The target is UPF0122 protein BN793_00809, from the Terrabacteria group.

Target sequence: MDKVIYLTNLFDYYGELLTDKQQAYFKYYYFDNLTLSEIAENESVSRNAVHKQIKDAENKLMHYENVLKQYQNSTKIKEIIKDLDPKIKNKIEELL

Starting antibody Fv, numbered sequentially along each chain: VH: QITLKESGPTLVKPTQTLTLTCTVSGFSLTRLGVHWIRQPPGKALEWLGVIRYNGKKLYNAAFMSRLTITKDNSKNQVVLTMNNMDPVDTATYYCARMEPGQTSFLYWGQGTLVTVSS VL: DIQMTQSPSSLSASVGDRVTITCKASQDIDYTLAWYQQKPGKAPKLLIYDASKRLTGVPDRFSGSGYGTDFTFTISSLQPEDIATYFCQQGEKSRMTFGQGTKLEIK

A model of the two together, with the target as the first chain:
């Protein structure tokens, strides 16, 4: 469960850097809750091909986070600013 | 904290239309869908349908002709409408949510018992 | 639709016993099977997902196994608080179906 939450958060930051197919399959699997078999049937491809595209998407998201650290840094900044004046806090959070 | 709560009438007469509202909190209906599931007293759970994050709907074929699921993303509400109620439709009605990438229901509402009788 | 046949329909066992419940799917569902505990007047509680993965916070006496059509749920050492009805659920093809349940009682 925790890894799934992590990957969906990374998708918020980096999902648009994925190929169109990888974006679609990631959304079908994680957000529409389709199984690999359902996606494969709908897309007229093998289950293994769907699994590979989703796995490649996950690996890309993790790679982007390892390099860019936008999710990690956003999480740290939110903790640092949590007790600031709400006006300032909200302005900073809009950039994250 | 993720919550779902069903609300609506608890008594419906035969042939009337049932309308139930699921109010959600702690997540966005633009990210995840909400399912409706019912349980007749002493019987198995029956999946009724889903409205997905993008507004797509899927219904159990047994109920498809009389079932409508809609939502309002800004109000955090999902609405079940079931026409032509019959005493066999007496059940506890739940709304529930899957986790991302799962096909099982981690979060359930408390359920509401709907009795269909004259 | 994929039919789930669960057995037994009821079961009586002593504290400390190993309890086994089975579900059979009418067609191949790979590993897309979940197990729930339901106590009277309550919503189902998810215990096991993807046939064998235990939800965080679920005691490790609960386990699941199986693939394809035949699935098993096990309580390794029955506790008094485990009195409940247990259901399997398949999630293949976006049309969920549930087993009829197994009512578990303590002798």
């Amino acid at each position: 469960m925790d890894k799934v939450i992590y990957l969906t958060n990374l998708f918020d930051y980096y999902g648009e850097l994925l190929t169109d197919k990888q974006q679609a399959y990631f959304k079908y699997y994680y957000f529409d809750n389709l199984t690999l078999s359902e996606i494969a049937e709908n897309e007229s491809v093998s289950r293994n091909a769907v699994h590979k595209q989703i796995k490649d998407a996950e690996n890309k998201l993790m790679h982007y986070e390892n390099v860019l650290k936008q999710y990690q840094n956003s999480t740290k900044i939110k903790e640092i600013i949590k007790d600031l004046d709400p006006k300032i806090k909200n302005k900073i959070e809009e950039l994250l | 904290q993720i919550t779902l709560k069903e609300s609506g009438p608890t008594l419906v007469k035969p042939t009337q239309t049932l309308t139930l509202t699921c109010t959600v909190s702690g997540f966005s209906l633009t990210r995840l869908g909400v399912h409706w599931i019912r349980q007749p007293p002493g019987k198995a759970l029956e999946w009724l349908g889903v409205i997905r994050y993008n507004g797509k709907k899927l219904y159990n074929a047994a109920f498809m002709s009389r079932l409508t699921i809609t939502k309002d993303n800004s109000k955090n509400q999902v609405v079940l409408t079931m026409n032509n109620m019959d005493p066999v439709d007496t059940a506890t009605y739940y709304c529930a949510r899957m986790e991302p990438g799962q096909t099982s229901f981690l979060y359930w509402g408390q359920g509401t018992l709907v009795t269909v009788s004259s | 639709d994929i039919q789930m046949t669960q057995s037994p329909s009821s079961l009586s066992a002593s504290v400390g016993d190993r309890v086994t419940i089975t579900c059979k799917a009418s067609q191949d569902i790979d590993y897309t099977l979940a197990w729930y505990q339901q106590k009277p007047g309550k919503a189902p509680k998810l215990l096991i997902y993807d046939a064998s993965k235990r939800l965080t916070g679920v005691p490790d006496r609960f386990s699941g196994s199986g693939y394809g059509t035949d699935f098993t749920f096990t309580i390794s050492s029955l506790q008094p608080e485990d009195i409940a009805t247990y259901f399997c659920q398949q999630g293949e093809k976006s049309r969920m179906t549930f087993g009829q349940g197994t009512k578990l009682e303590i002798k």

All structures and binding effects here are computed predictions, and experiments could show something different.

The first mutant is VL D30E. In the starting design, D30 of CDR-L1 forms a salt bridge with target R47. The mutant ranks about the same, so the start remains the running best. E30 keeps the salt bridge and adds a hydrogen bond to target S37, while VL E92 loses its own bond to that serine. The longer acid seems to move a hydrogen bond from one residue to another with no net gain.

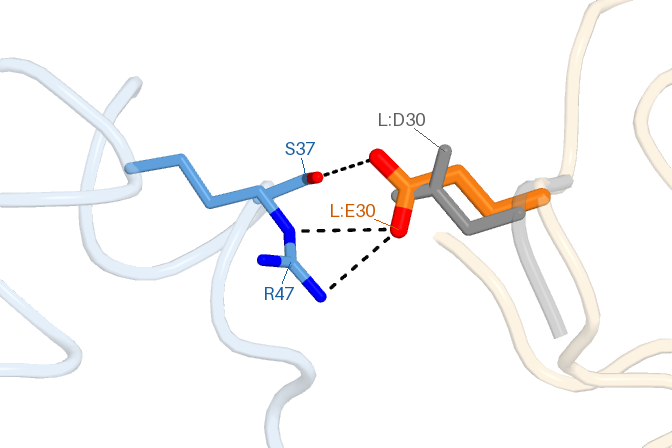
VL D30E near target S37 and R47, with the old side chain in gray, the new one in orange and target residues in blue. Dashes in these pictures mark polar contacts in a single prediction; a bond that most other predictions lack is treated as absent in the text.

VH M98Q changes a CDR-H3 methionine that rests against target N33. The calculation strongly disfavors it, and M98 stays. The complex is not placed reliably enough to read the new contacts. Glutamine is about as long as methionine but ends in a polar amide, which may be costly to bury without suitable hydrogen-bond partners.

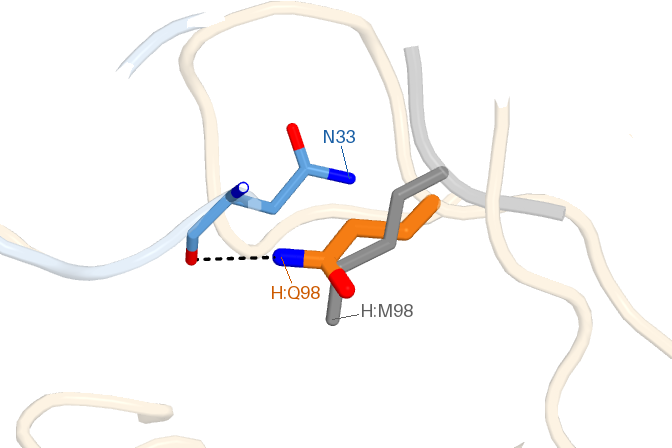
VH M98Q beside target N33.

VH G101Y puts an aromatic ring on a CDR-H3 glycine whose backbone hydrogen-bonds to the backbone of target Y30. This mutant ranks worse than the running best and is dropped. Its binding geometry is uncertain. A bond between two backbones requires a close approach, so there is probably little room for a ring.

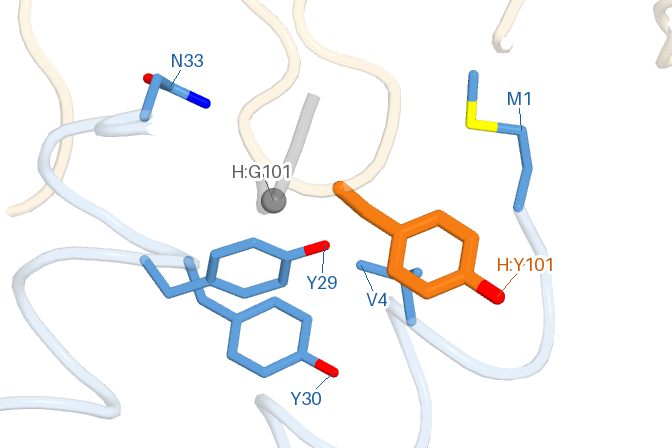
VH G101Y laid onto the earlier design's pose, with target M1, V4, Y29, Y30 and N33.

VH G101M replaces the same glycine, the backbone partner of target Y30, with a flexible, unbranched residue. It is a poorer predicted binder, so glycine is retained. No dependable pose emerges. Flexibility apparently does not make up for the added volume.

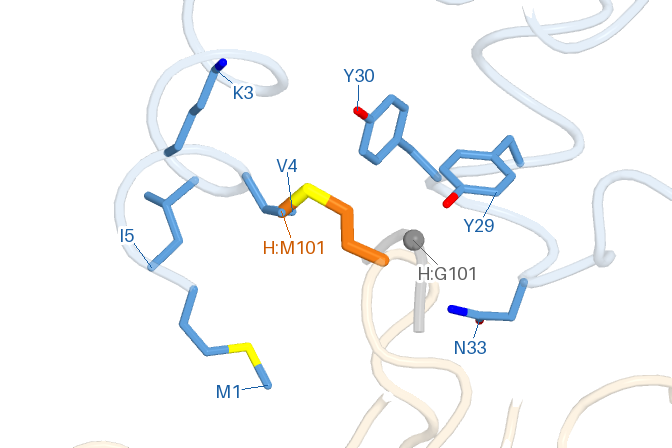
VH G101M overlaid on the earlier design's pose, among target residues including V4, Y29, Y30 and N33.

In CDR-H1, VH R31 forms a salt bridge with target D12 and lies against target F31. The mutant VH R31A scores below the running best and is set aside. The model cannot settle on how it binds. Alanine has neither the charge to pair with an aspartate nor the reach to cover much of a ring, and either loss could contribute.

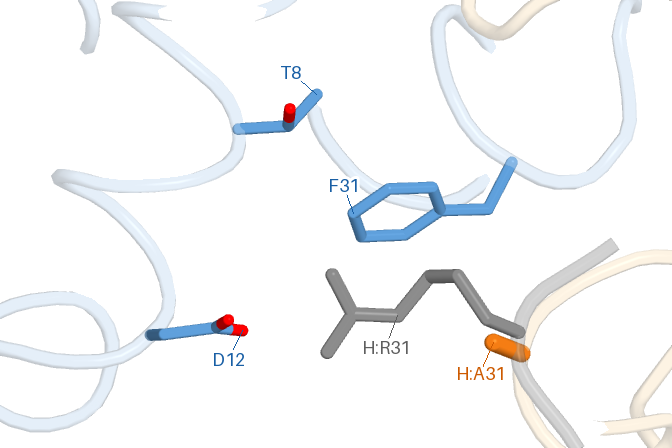
VH R31A with target T8, D12 and F31.

VH E99T alters a CDR-H3 glutamate that touches target M1 and hydrogen-bonds through its backbone to target N33. The mutant is predicted to bind more weakly, and E99 is kept. There is no trustworthy pose to inspect. Threonine could in principle make the same backbone bond, but its branching near the main chain, or the loss of charge, may unsettle the loop.

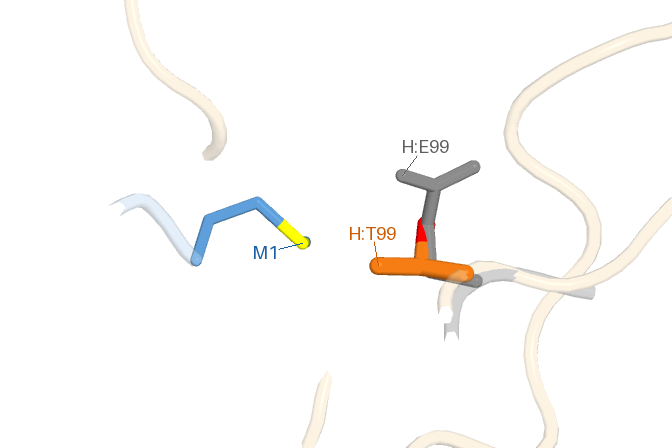
VH E99T next to target M1.

VL Y49W enlarges a framework aromatic that also contacts target M1. The ranking is essentially unchanged, and the running best keeps Y49. W49 makes no consistent contact with the target. VH E99 and VH Q102 lose touch with M1 too, while VH Y53 gains a contact with target K27. Either these changes offset each other or the contacts with M1 are worth little.

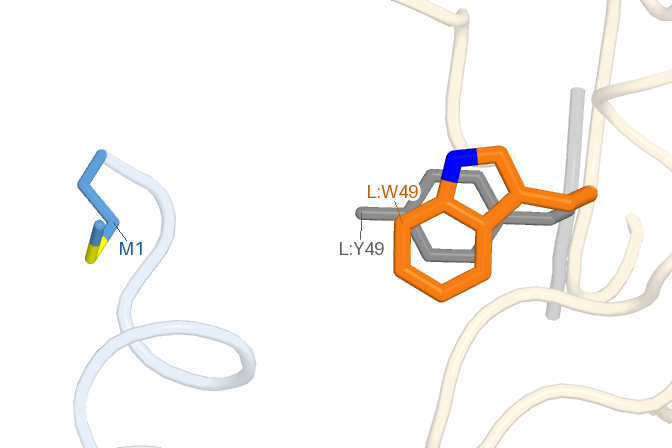
VL Y49W next to target M1.

VH G101N places a small polar residue at the glycine that bonds to the backbone of target Y30. It is disfavored by the calculation and is not kept. Its contacts cannot be assigned with confidence. Asparagine can often adopt backbone angles typical of glycine, so the result suggests that even a modest side chain crowds this spot.

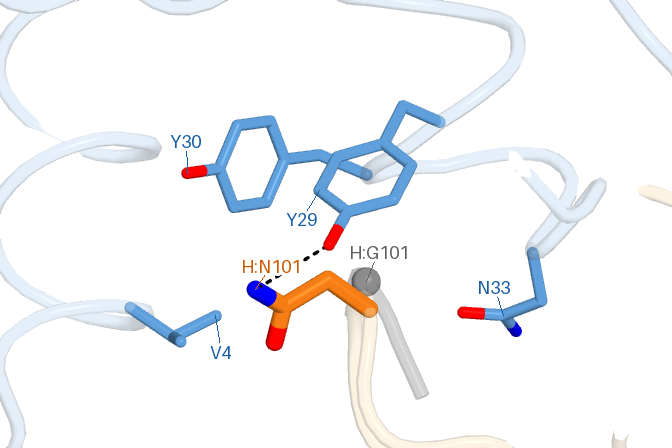
VH G101N with target V4, Y29, Y30 and N33.

VH K57T changes a CDR-H2 lysine that has no persistent contact with the target. The mutant ranks better and becomes the running best. T57 does not engage the target either, and the only difference at the interface is that VH Q102 no longer touches target M1. The contacts do not explain the gain; an indirect effect on loop shape or charge is possible.

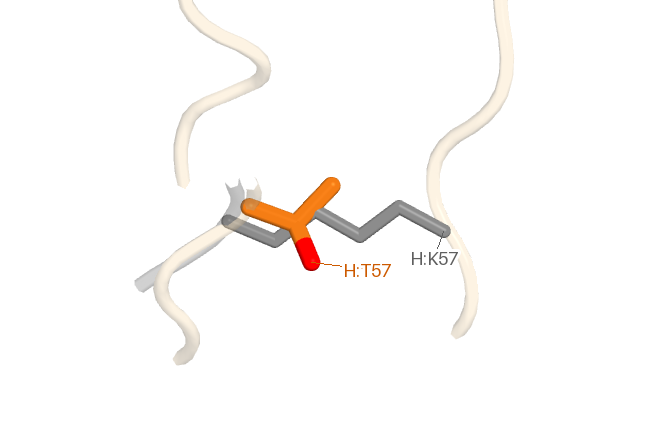
VH K57T, with no target residue close enough to be drawn.

With K57T carried forward, VH Q102H swaps in an imidazole at a CDR-H3 residue whose backbone hydrogen-bonds to target N33. It scores below the running best, so Q102 remains. The modelled complex is too uncertain to show whether that bond survives. A rigid ring may fit this closely apposed loop less well than a flexible glutamine.

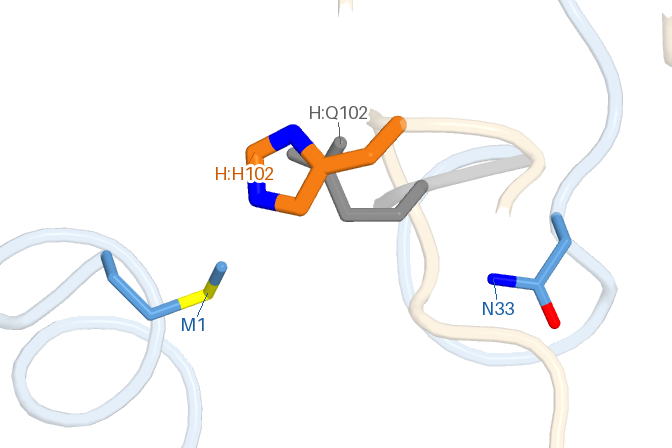
VH Q102H placed on the earlier design's pose, with target M1 and N33.

VH L32Y replaces a CDR-H1 leucine that only grazes target F31. The calculation favors it, making VH L32Y/K57T the running best. Y32 has no stable contact with the target, so the interface offers no direct explanation. The ring might help support the loop that presents the neighboring VH R31.

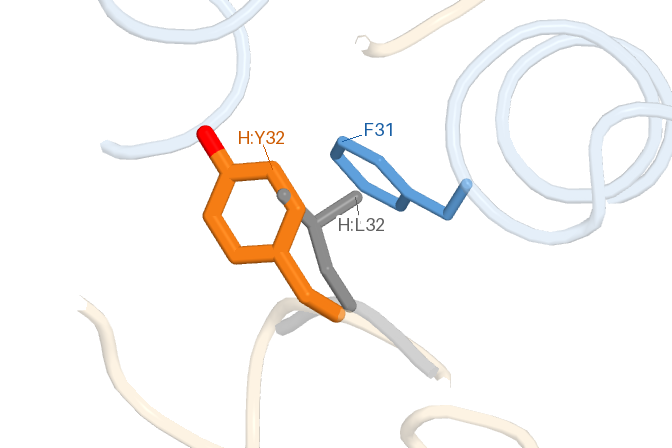
VH L32Y near target F31.

VH G101P introduces proline where the glycine backbone pairs with that of target Y30. This mutant ranks far worse and is discarded. No reliable bound arrangement is found. Proline adds bulk, as the other replacements here do, but it also restricts the backbone and removes the amide hydrogen, which could account for the larger penalty.

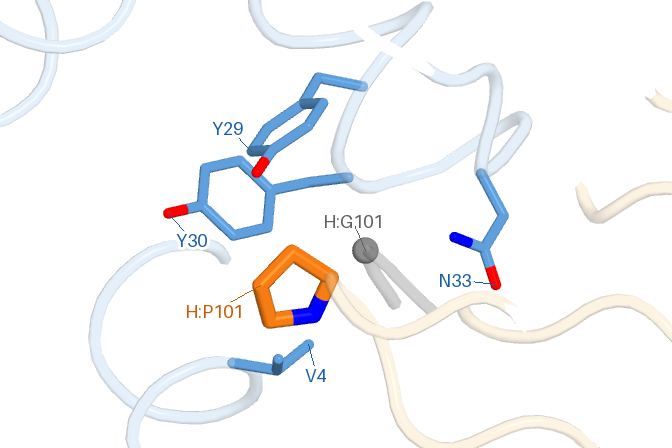
VH G101P with target V4, Y29, Y30 and N33.

VH R31A is now made in the L32Y/K57T background, where R31 still forms its salt bridge with target D12. It is a much poorer predicted binder, and the arginine stays. A31 just brushes target F31, and the salt bridge is gone. Elsewhere, VH Q102 regains contact with target M1 and VL D30 hydrogen-bonds to target S37. These additions appear to be no substitute for the charge pair.

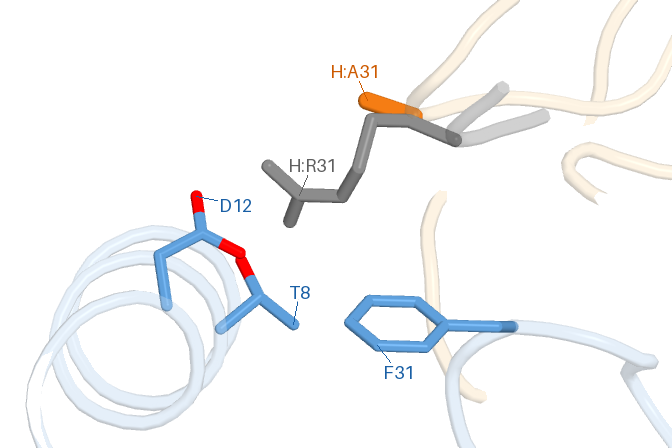
VH R31A in the L32Y/K57T background, with target T8, D12 and F31.

VH R52L changes a CDR-H2 arginine that lies along target D32 and hydrogen-bonds to its backbone. Predicted binding is weaker, so R52 is retained. The pose shifts, with L52 settling against target Y28, D32 and L34. VH R31 picks up target F11, VH Y32 meets target F31, and the VH G33 backbone bonds to target D32. In exchange, VH Y53 leaves target F31, VH P100 leaves target Y30, and VL E92 loses its backbone bond to target T35. A positive hydrogen-bond donor probably suits this acidic spot better than leucine does and helps hold the binder's orientation.

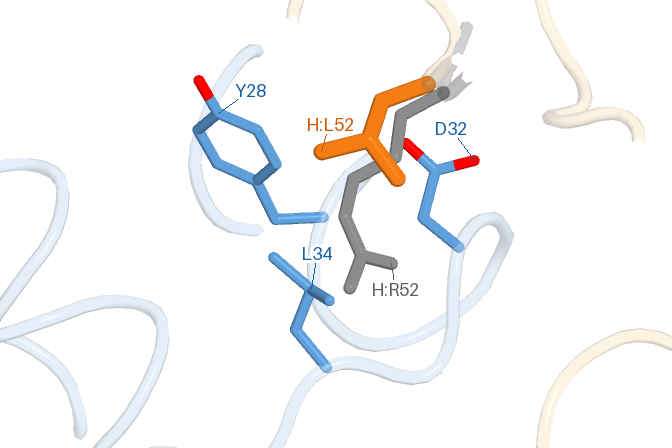
VH R52L, with the old binder laid onto the new pose beside target Y28, D32 and L34.

VH M98T puts a short, branched residue in place of the methionine resting on target N33. The mutant scores far below the running best and is not carried forward. Its placement on the target is unresolved. Threonine is more polar than methionine and has less reach, so it likely leaves this space poorly filled.

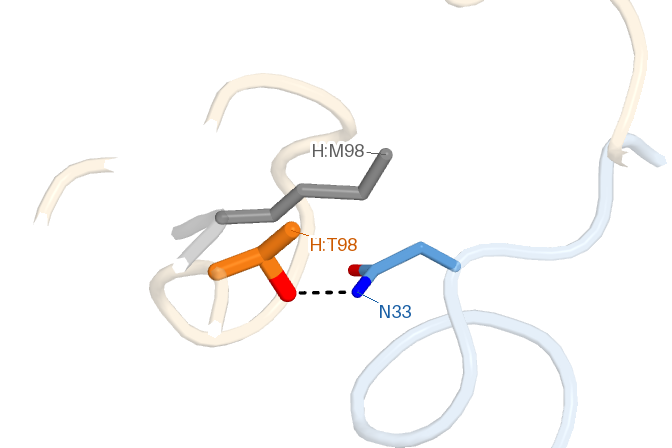
VH M98T beside target N33.

VH M98Q is repeated on L32Y/K57T, where the methionine still contacts target N33. It again ranks far worse, leaving M98 in place. As before, the pose is too doubtful to interpret. With both a long and a short polar residue heavily penalized, the nonpolar character of methionine seems to matter, whether for meeting N33 or for supporting CDR-H3.

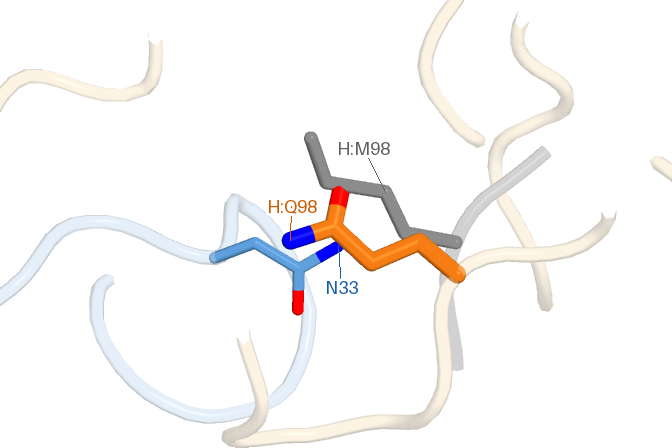
VH M98Q in the L32Y/K57T background, beside target N33.

VH P100L replaces a CDR-H3 proline that sits against target V4, T8 and Y30. The mutant is predicted to bind more tightly and becomes the running best. L100 keeps the contact with T8 and trades V4 and Y30 for target F31, while VH R31 gains a hydrogen bond to target N9. Leucine may fit better against the threonine methyl and phenyl ring on this helical surface, and removing proline may also let the loop relax.

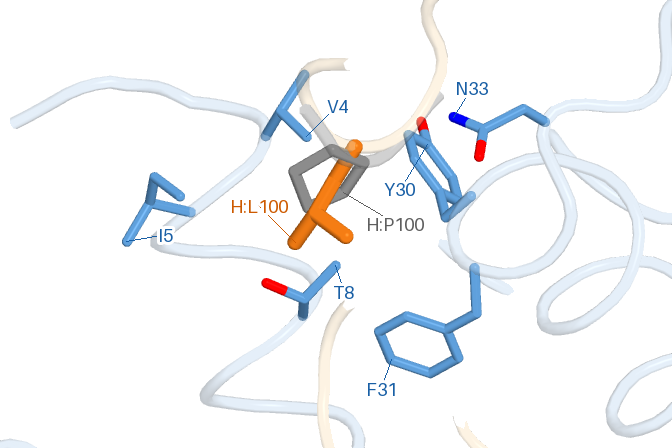
VH P100L among target residues including V4, T8, Y30 and F31.

The best design overall is VH L32Y/K57T/P100L, with VL unchanged. It ranks far better than the start, and its interface is predicted with confidence.

Final sequence: VH: QITLKESGPTLVKPTQTLTLTCTVSGFSLTRYGVHWIRQPPGKALEWLGVIRYNGKTLYNAAFMSRLTITKDNSKNQVVLTMNNMDPVDTATYYCARMELGQTSFLYWGQGTLVTVSS VL: DIQMTQSPSSLSASVGDRVTITCKASQDIDYTLAWYQQKPGKAPKLLIYDASKRLTGVPDRFSGSGYGTDFTFTISSLQPEDIATYFCQQGEKSRMTFGQGTKLEIK

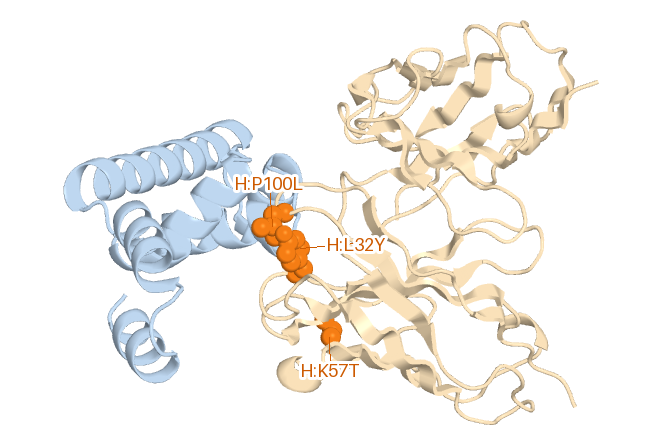
The whole final complex, with the target in pale blue, the binder in pale orange and the side chains that differ from the start as orange spheres.

Against this target, the predictions favor a binder that fits CDR-H3 closely onto the stretch from target Y30 to N33. The backbone of VH G101 bonds to Y30, and those of VH E99 and Q102 bond to N33. Glycine is preferred at VH 101 over tyrosine, methionine, asparagine and especially proline, and its neighbors do better as E99 and Q102 than as threonine and histidine, respectively. Nonpolar side chains are favored at VH 98, where methionine meets target N33, and at VH 100, where leucine covers target T8 and F31.

Around that loop, the calculation favors arginines facing the target's acids, VH R31 at D12 and VH R52 at D32. It also prefers tyrosine at VH 32 and threonine at VH 57, although neither steadily touches the target. VL E92, K93 and S94 supply a polar edge against target T35, S37, E38 and E41, but no mutant tests them. Larger residues of similar chemistry at VL 30 and VL 49 bring no predicted gain. The changes to avoid are a polar residue at VH 98, any added side chain at VH 101, and the exchange of either arginine for a smaller nonpolar residue, even when new contacts appear elsewhere.